Scientist: How does a small protein hold on to an exposed helix where greasy side chains lie among charged and polar ones? That is the problem posed by this site on a GGDEF domain-containing protein from Pseudomonadota.

The target is: MESLALHDALTGLPNRRLLFDRLELAIAHAHRNKSSIAVLYLDLDGFKQINDTLGHDAGDALLAMVANRLVSAVRQEDTVARLSGDEFVIALWEMNHTDHAGTLAAKLILALAQPYRIQGGDVSVTASIGVALYSPHGETAETLMKRADTALYEAKRKGRNGYCFAASLPERAMAHA

The starting minibinder, 63 residues long, is: MPKHSKEDKKAYKSIRRRLKRLAKKGSKEAKEILELLENNWKQGNAEILHIAEEAVDILEKRE

A model of the two together, with the target as the first chain:
């Protein structure tokens, strides 16, 4: 029953609207079941340079290949979404281990670093990832997404090609303890 | 064909050994990360070593 207004035309991935709908439902469920959710906010390092150097058709091909690698690296029940340009979000539901988000972030960075065959040549890119966890980093979809985006900025500031976890919410996170 | 510094080769061997140990004990995550580490290393990419080490640190702490 999903409309075309819920998926990205280039990659076929869920768009921002579908991601938020799913994340809101998952938070309600996780609150009842004390389960874990992770948001991994990812972008490609140097994507603009790929477009500028090889053209937008090459950039579109790269985004499609990135999307396929992301989907291949996660479980079927997890969500991979493309928000805009080179920005992707991975949402993990009901994790068995609280630290799975970190090992997945590392796995994604390693997988995306392998060369892409585009226009008869090899293209390489790296990725940066910000990670936010329900509930230490936020209890709403908006807060989790914002915290993951801030952590993504930190990953870029620290040298790109890596991941960072969001900072814990100081007094607000402790109010529920 | 070696493309890597002596320091990077030492780090790679250590991280690889740690991942192999975890994979032998049944860690599917370690097995997946090990394959990706080896593929990247074979392509000359040493910049992923710190990422692989962070992952192995997490997996070892889980033990």
């Amino acid at each position: 029953m999903e409309s075309l207004a819920l998926h990205d035309a280039l990659t076929g991935l869920p768009n921002r609207r579908l991601l938020f709908d799913r994340l809101e439902l998952a938070i309600a469920h996780a609150h009842r079941n004390k389960s874990s959710i992770a948001v991994l906010y990812l972008d490609l390092d140097g994507f603009k340079q790929i477009n500028d150097t090889l053209g937008h058709d090459a950039g579109d091909a790269l985004l499609a290949m990135v999307a396929n690698r992301l989907v291949s690296a996660v479980r079927q029940e997890d969500t991979v979404a493309r928000l805009s340009g080179d920005e992707f979000v991975i949402a993990l539901w009901e994790m068995n281990h609280t630290d799975h988000a970190g090992t997945l972030a590392a796995k994604l960075i390693l997988a995306l670093a392998q060369p892409y065959r585009i226009q008869g040549g090899d293209v390489s890119v790296t990725a940066s990832i910000g990670v936010a966890l329900y509930s230490p980093h936020g209890e709403t979809a908006e807060t989790l997404m914002k915290r993951a985006d801030t952590a993504l900025y930190e990953a870029k500031r620290k040298g790109r090609n890596g991941y960072c976890f969001a900072a814990s919410l100081p007094e607000r996170a402790m109010a529920h303890a | 064909m070696p493309k890597h510094s002596k320091e990077d080769k030492k780090a790679y061997k250590s991280i690889r050994r740690r991942l192999k140990r975890l994979a032998k004990k049944g860690s599917k995550e370690a097995k997946e990360i090990l394959e990706l580490l080896e593929n990247n290393w074979k392509q000359g990419n040493a910049e992923i070593l710190h990422i692989a080490e962070e992952a192995v640190d997490i997996l070892e702490k889980r033990e």

Colleague: The complexes are modeled, and every binding outcome is a prediction drawn from them rather than a measurement. The binder lays its second and third helices against the target helix running from Asp99 to Ala113 and reaches neighboring loops and a strand. Every residue we discuss from His97 upward is the target's, and lower numbers are the binder's. Each mutant is compared with the working design, the best one so far.

Scientist: Ile33, in the second helix, only grazes Thr103 and Leu110. Were the binder to carry I33L, how would it fare against the starting design?

Colleague: It is predicted to be on par, so Ile33 stays. The leucine rests against Lys107, but rearranging the branches of this hydrophobic side chain apparently adds little.

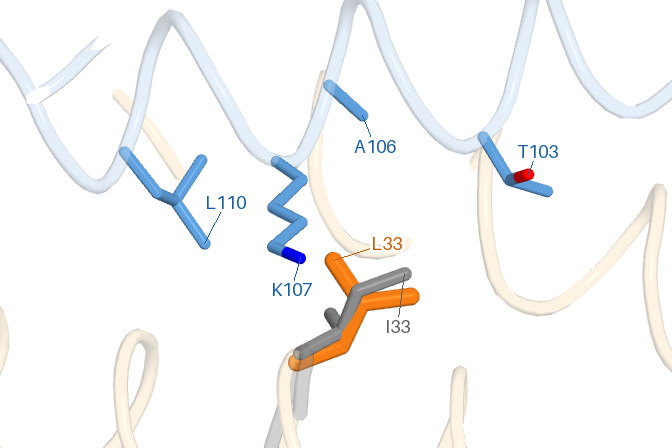
I33L beside target Thr103, Ala106, Lys107 and Leu110, with the old side chain gray, the new one orange and target residues blue. The close-ups each come from a single predicted structure, whose polar contacts are dashed; the discussion ignores those that don't recur across predictions.

Scientist: Leu59, in the third helix, lies against Thr103. Would L59N tighten or loosen the modeled grip?

Colleague: Loosen it, by prediction, so Leu59 stays. Asn59 hydrogen-bonds to Thr103, but Glu29 trades its own bond to that threonine for simple contact, and Ile58 loses touch with it. The new bond probably fails to repay what it disturbs.

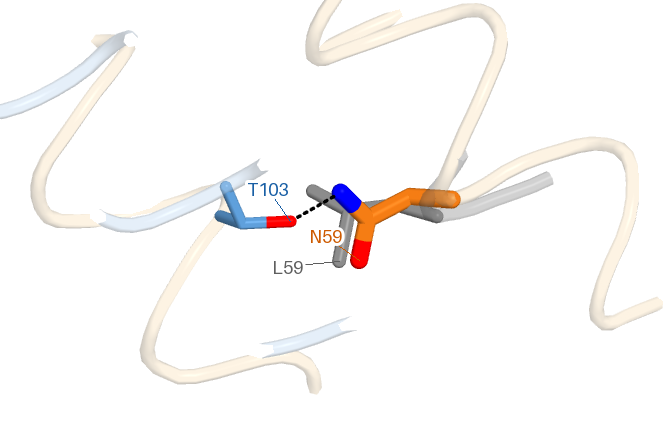
L59N beside target Thr103.

Scientist: Could L59F, at that same contact with Thr103, weaken the interaction?

Colleague: Unlikely; predicted binding stays similar, and the leucine is kept. Phe59 still covers Thr103, while Ile33 settles against Lys107 and Leu110. Taken with the asparagine, this suggests that nonpolar character matters more here than exact shape.

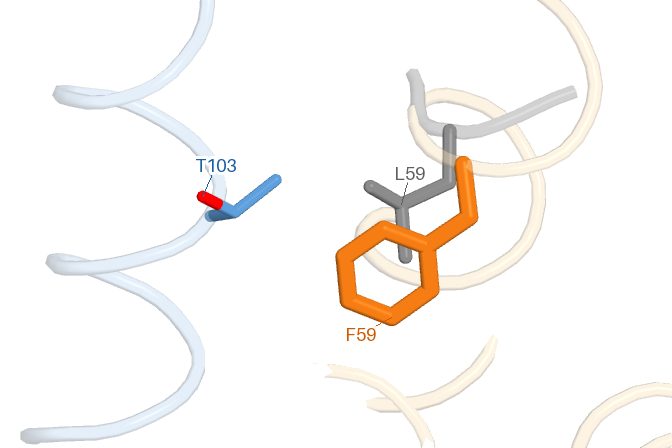
L59F beside target Thr103.

Scientist: Glu29, in the second helix, hydrogen-bonds to Thr103. Tell me what E29Q does to the interaction.

Colleague: It loosens the predicted interaction greatly, and Glu29 stays. Gln29 also bonds to Thr103, so the contacts don't explain the loss. Since the amide is nearly the same shape as the acid, the negative charge may be what matters.

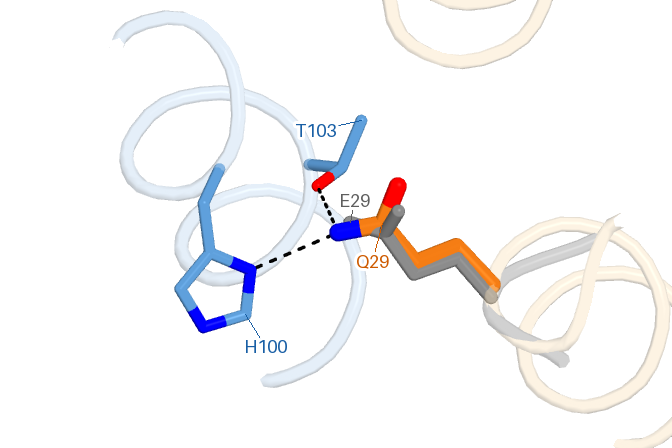
E29Q with target His100 and Thr103.

Scientist: Ala55, in the third helix, just brushes Thr103 and Ala106. How would a binder carrying A55Y fare?

Colleague: Far worse than the working design, the prediction says, so it is dropped. The mutant has no reliable modeled placement on the target. A plausible reading is that the helices approach too closely here to admit an aromatic ring.

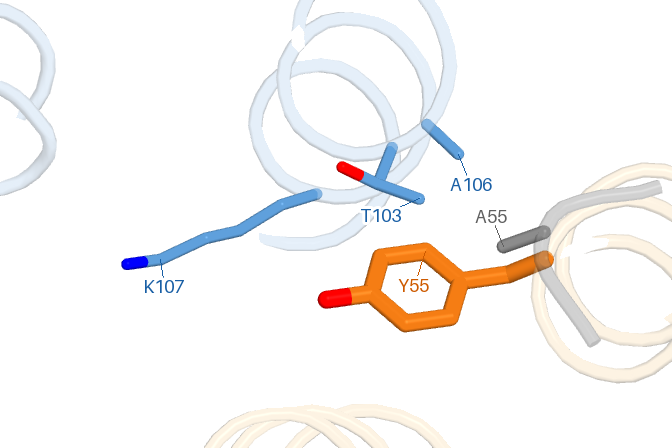
A55Y with target Thr103, Ala106 and Lys107.

Scientist: Glu32, in the second helix, forms a salt bridge with Lys107, and Arg62, in the third, forms one with Asp99. Would E32K/R62I tighten or loosen the grip?

Colleague: It is expected to loosen it severely, and neither mutation is kept. No dependable complex emerges. Lys32 would face another positive charge, and Ile62 cannot pair with an acid. Either could hurt, and this mutant doesn't separate them.

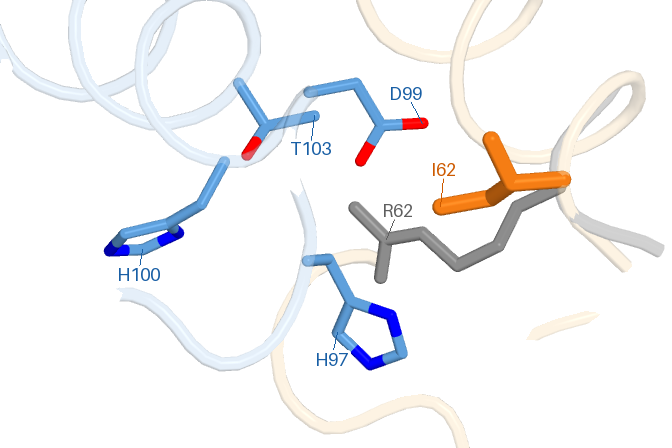
R62I, from E32K/R62I, laid onto the earlier design's pose near target His97, Asp99, His100 and Thr103.

Scientist: Leu36, in the second helix, sits against Lys107, Leu110 and Ala111, while Ile58, in the third, covers Asp99, Gly102 and Thr103. Could L36I/I58V weaken the interaction?

Colleague: Yes, the predicted weakening is large, so both originals stay. How this mutant would sit is uncertain. Isoleucine branches closer to the backbone than leucine, and valine is a carbon short of isoleucine, so one or both may spoil a close fit while remaining hydrophobic.

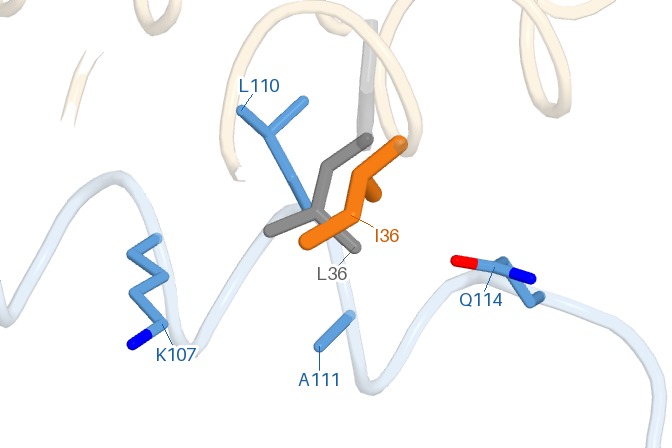
L36I, from L36I/I58V, with target Lys107, Leu110, Ala111 and Gln114.

Scientist: Return to Arg62 and its bridge to Asp99. What does R62K do?

Colleague: It loosens the computed interaction and is set aside. Lys62 touches Asp99 without forming the salt bridge. Charge alone seems insufficient, perhaps because lysine lacks the reach and broad hydrogen-bonding tip of arginine.

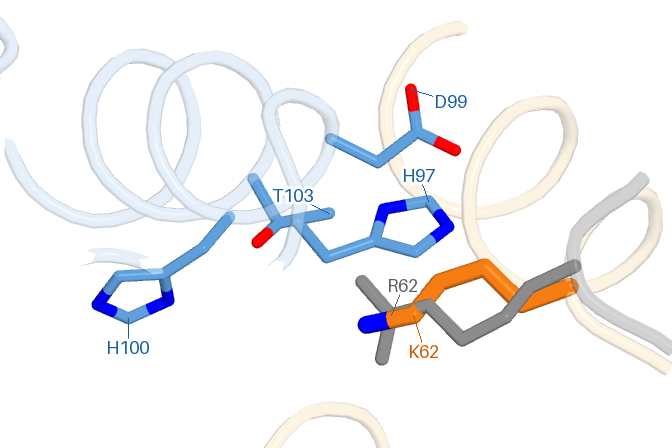
R62K with target His97, Asp99, His100 and Thr103.

Scientist: Glu54, in the third helix, has only glancing contact with Tyr163. With E54Q, how would the binder compare?

Colleague: It is predicted to bind better, and this mutant becomes the working design. Gln54 meets Tyr163 just as lightly, so the contacts offer no explanation. Possibly a neutral amide is easier than a charge to accommodate at the rim of the interface.

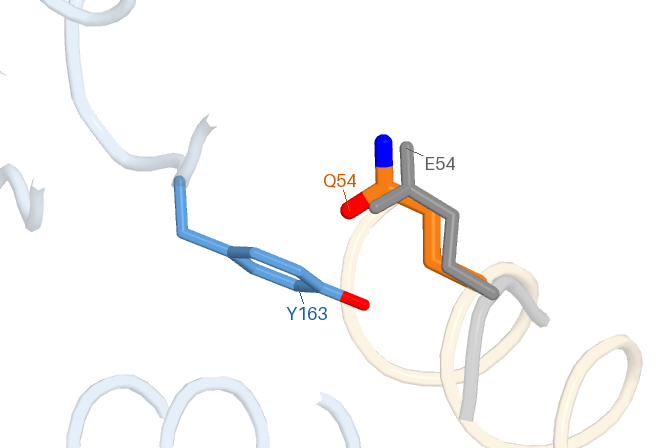
E54Q beside target Tyr163.

Scientist: Asn39, in the second helix, grazes Gln114, and Ile51, in the third, now nestles against Ala106, Ile109 and Leu110. Would N39S/I51E make the hold tighter or looser?

Colleague: Much looser, by prediction, so the pair is discarded. Ser39 gains a hydrogen bond to Gln114, and Glu51 lies against Ile109, Gly162 and Tyr163. I suspect the cost of bringing a carboxylate onto a hydrophobic patch, though the serine's share is unknown.

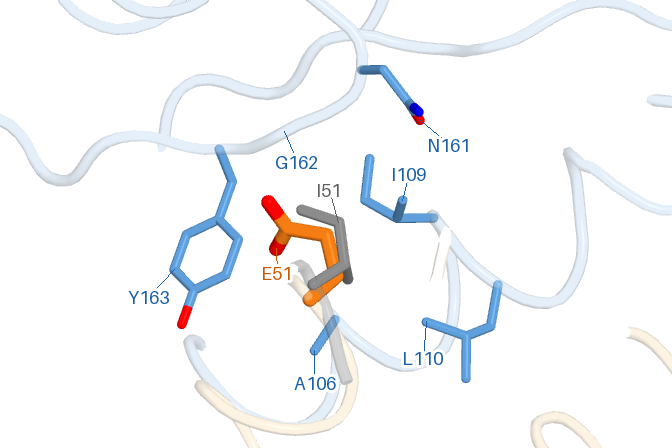
I51E, from N39S/I51E, with target Ala106, Ile109, Leu110, Asn161, Gly162 and Tyr163.

Scientist: Asn40, in the second helix, hydrogen-bonds to the backbone of Leu110. Could N40Y weaken binding?

Colleague: Yes, it is expected to weaken it sharply, and it isn't adopted. No trustworthy bound arrangement appears. Tyrosine probably gives up the backbone bond while bringing a ring too bulky for the space.

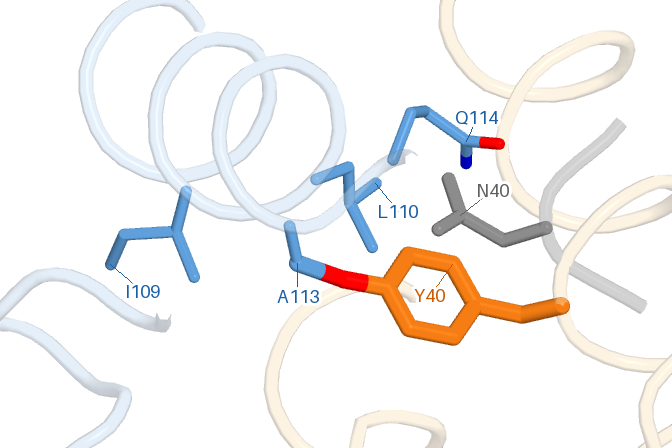
N40Y with target Ile109, Leu110, Ala113 and Gln114.

Scientist: In the third helix, Glu47 skims Asn161, and Arg62 still pairs with Asp99. Say what E47L/R62N does to the interaction.

Colleague: It loosens it in the prediction, so neither goes forward. Leu47 hardly engages Asn161 either, and Asn62 replaces the salt bridge with a hydrogen bond to Asp99. That may be a poor exchange, but Leu47 could also contribute.

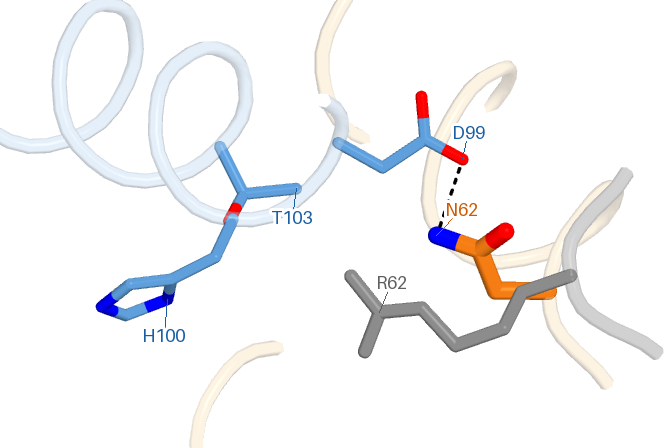
R62N, from E47L/R62N, with target Asp99, His100 and Thr103.

Scientist: Asn45, in a binder loop, lightly touches Ala113, as Ala52, in the third helix, does Leu110. How would N45A/A52S fare against the working design?

Colleague: Its predicted binding is far worse, and it is dropped. Ala45 has no lasting target contact, and Ser52 still only brushes Leu110. Such small contact changes don't account for the result. The loop might depend on its asparagine, or a hydroxyl might sit badly beside Leu110.

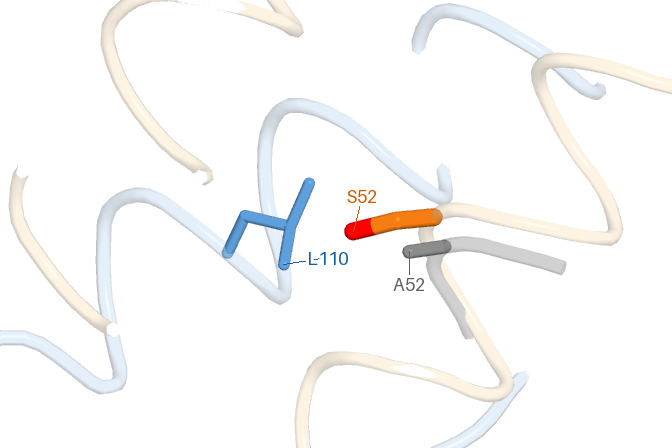
A52S, from N45A/A52S, beside target Leu110.

Scientist: Lys61, near the end of the third helix, makes no consistent contact with the target. Would K61R tighten or loosen the grip?

Colleague: Neither, the prediction suggests, so Lys61 stays. Arg61 doesn't engage the target either, and swapping one free positive side chain for another presumably changes little.

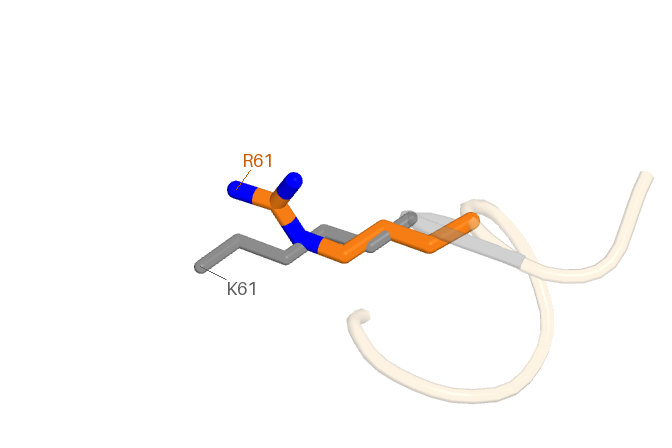
K61R, with no target residue close enough to be drawn.

Scientist: Take Asn40, with its bond to the Leu110 backbone, and Arg62, with its bridge to Asp99. Could N40L/R62M weaken the interaction?

Colleague: Unlikely; it is predicted to strengthen it, and both mutations join Gln54 in the working design. Leu40 fits against Leu110, Ala113 and Gln114, and Met62 lies along His97 and Asp99. Their neighbors adjust too. Leu36 leaves Lys107 for Gln114, making both side-by-side contact and a backbone hydrogen bond. Lys61 now forms a salt bridge with Asp99, while Glu29 loses a hydrogen bond it makes to His100 in the preceding design.

The gain may come from added nonpolar contact at both ends of the site, with Lys61 taking over the charge pairing. Neither mutation can be credited alone.

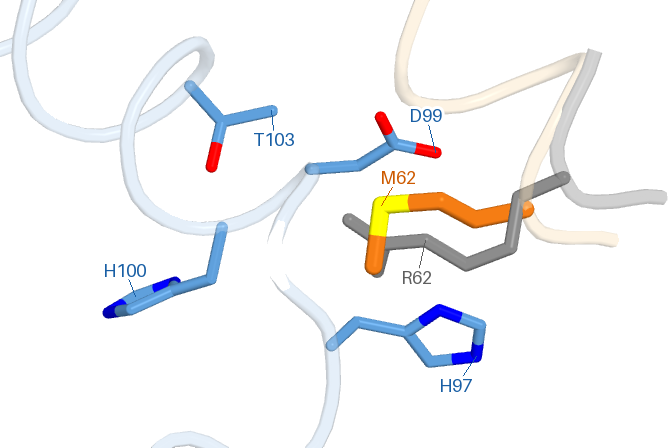
R62M, from N40L/R62M, with target His97, Asp99, His100 and Thr103.

Scientist: Leu36 now touches Leu110, Ala111 and Gln114, with that backbone bond, and Leu40 touches Leu110, Ala113 and Gln114. What does L36H/L40F do?

Colleague: It greatly loosens the modeled interaction, so both leucines stay. Each ring meets the same target residues as its predecessor, with His36 hydrogen-bonding to Gln114, and Glu29 gains contact with Thr103. The contacts therefore reveal little. Flat rings may fit less snugly, or histidine may be too polar here.

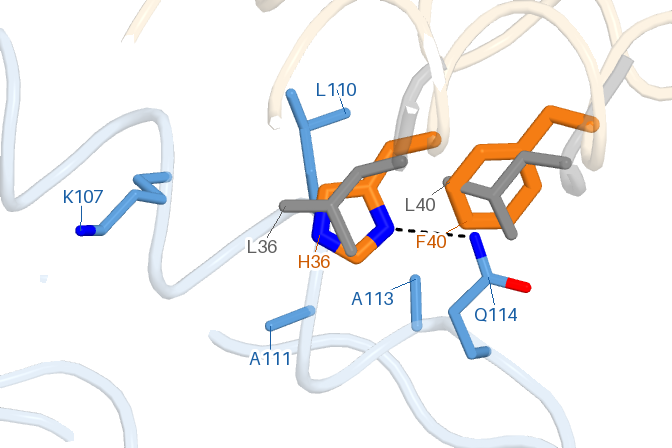
L36H/L40F with target Lys107, Leu110, Ala111, Ala113 and Gln114.

Scientist: Ala11, in the first helix, has no regular contact with the target. Were the binder to carry A11F, how would it do?

Colleague: About as well as the working design, by prediction, and Ala11 is retained. Phe11 finds no stable partner on the target, so its extra surface probably goes unused.

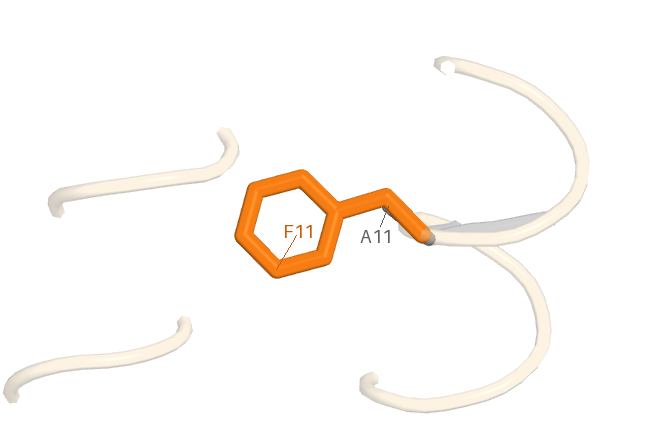
A11F, with no target residue near enough to show.

Scientist: Leu40 rests on Leu110, Ala113 and Gln114, and Ala55 scarcely reaches Thr103 and Ala106. Would L40N/A55V tighten or loosen the hold?

Colleague: Loosen it a great deal in the prediction, so it is rejected. Asn40 recovers its bond to the Leu110 backbone, Val55 presses on Thr103 and Ala106, and Ile33 meets Leu110, but Leu36 loses both its contact and its backbone bond with Gln114. The cause could be lost packing around position 40, crowding at 55 as suspected with tyrosine, or both.

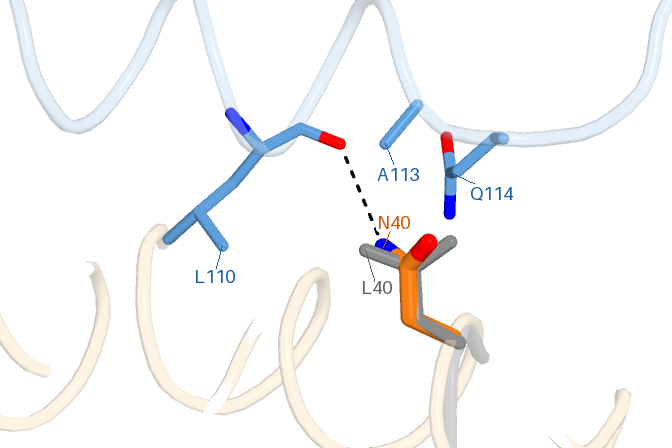
L40N, from L40N/A55V, with target Leu110, Ala113 and Gln114.

Scientist: Now that Lys61 pairs with Asp99, could K61R weaken the interaction?

Colleague: Unlikely; computed binding stays similar, and the lysine is kept. Arg61 makes the same salt bridge, so either positive side chain seems able to reach Asp99 from here.

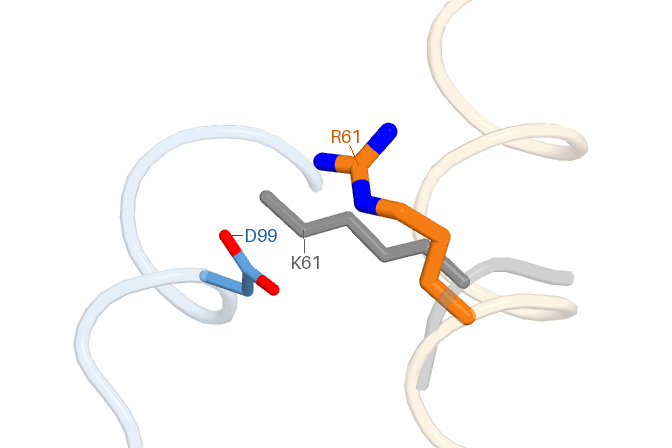
K61R beside target Asp99.

Scientist: Which design comes out best overall?

Colleague: The one carrying N40L/E54Q/R62M. It is predicted to bind far better than the start, and its interface is modeled with confidence.

Its sequence is: MPKHSKEDKKAYKSIRRRLKRLAKKGSKEAKEILELLENLWKQGNAEILHIAEQAVDILEKME

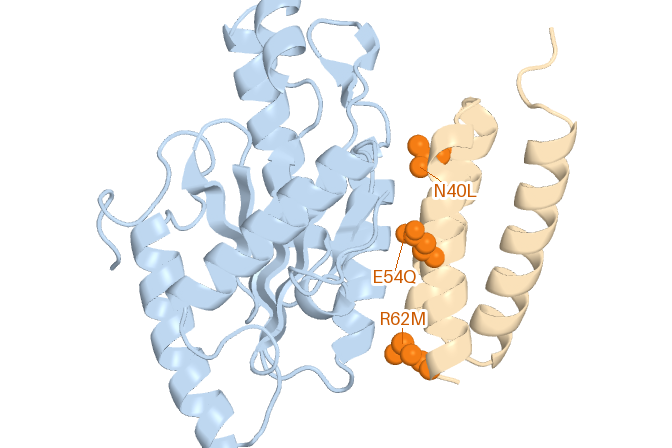
The whole final complex, with the target pale blue, the binder pale orange and the side chains changed by N40L/E54Q/R62M as orange spheres.

Scientist: So what does this target want from a binder?

Colleague: The predictions favor closely fitted aliphatic side chains along the target helix. Binder Leu36, Leu40 and Ile48 surround target Leu110, Ile51 covers Ala106, Ile109 and Gly162, and Ile58 and Leu59 meet Thr103. At the ends, Gln43 rests on Pro115, and Met62 on His97 and Asp99. Position 59 accepts phenylalanine but does worse with asparagine.

They also favor complementary charges, with Glu32 facing target Lys107 and a positive residue reaching target Asp99. In the best design, that can be lysine or arginine at 61. Glutamate is preferred to glutamine at 29 and the reverse at 54, though the contacts explain neither preference.

They argue against tyrosine at 40 or 55, and against simply replacing Arg62 with lysine. Less certainly, because the mutations come in pairs, they discourage a charge at 51, a reversed charge at 32, reshaping 36 or 58, phenylalanine at 40, changing Asn45, and even modestly enlarging the alanines at 52 and 55. Several mutants gain a hydrogen bond yet lose predicted affinity, so the predictions favor preserving the nonpolar fit over trading it for a polar contact.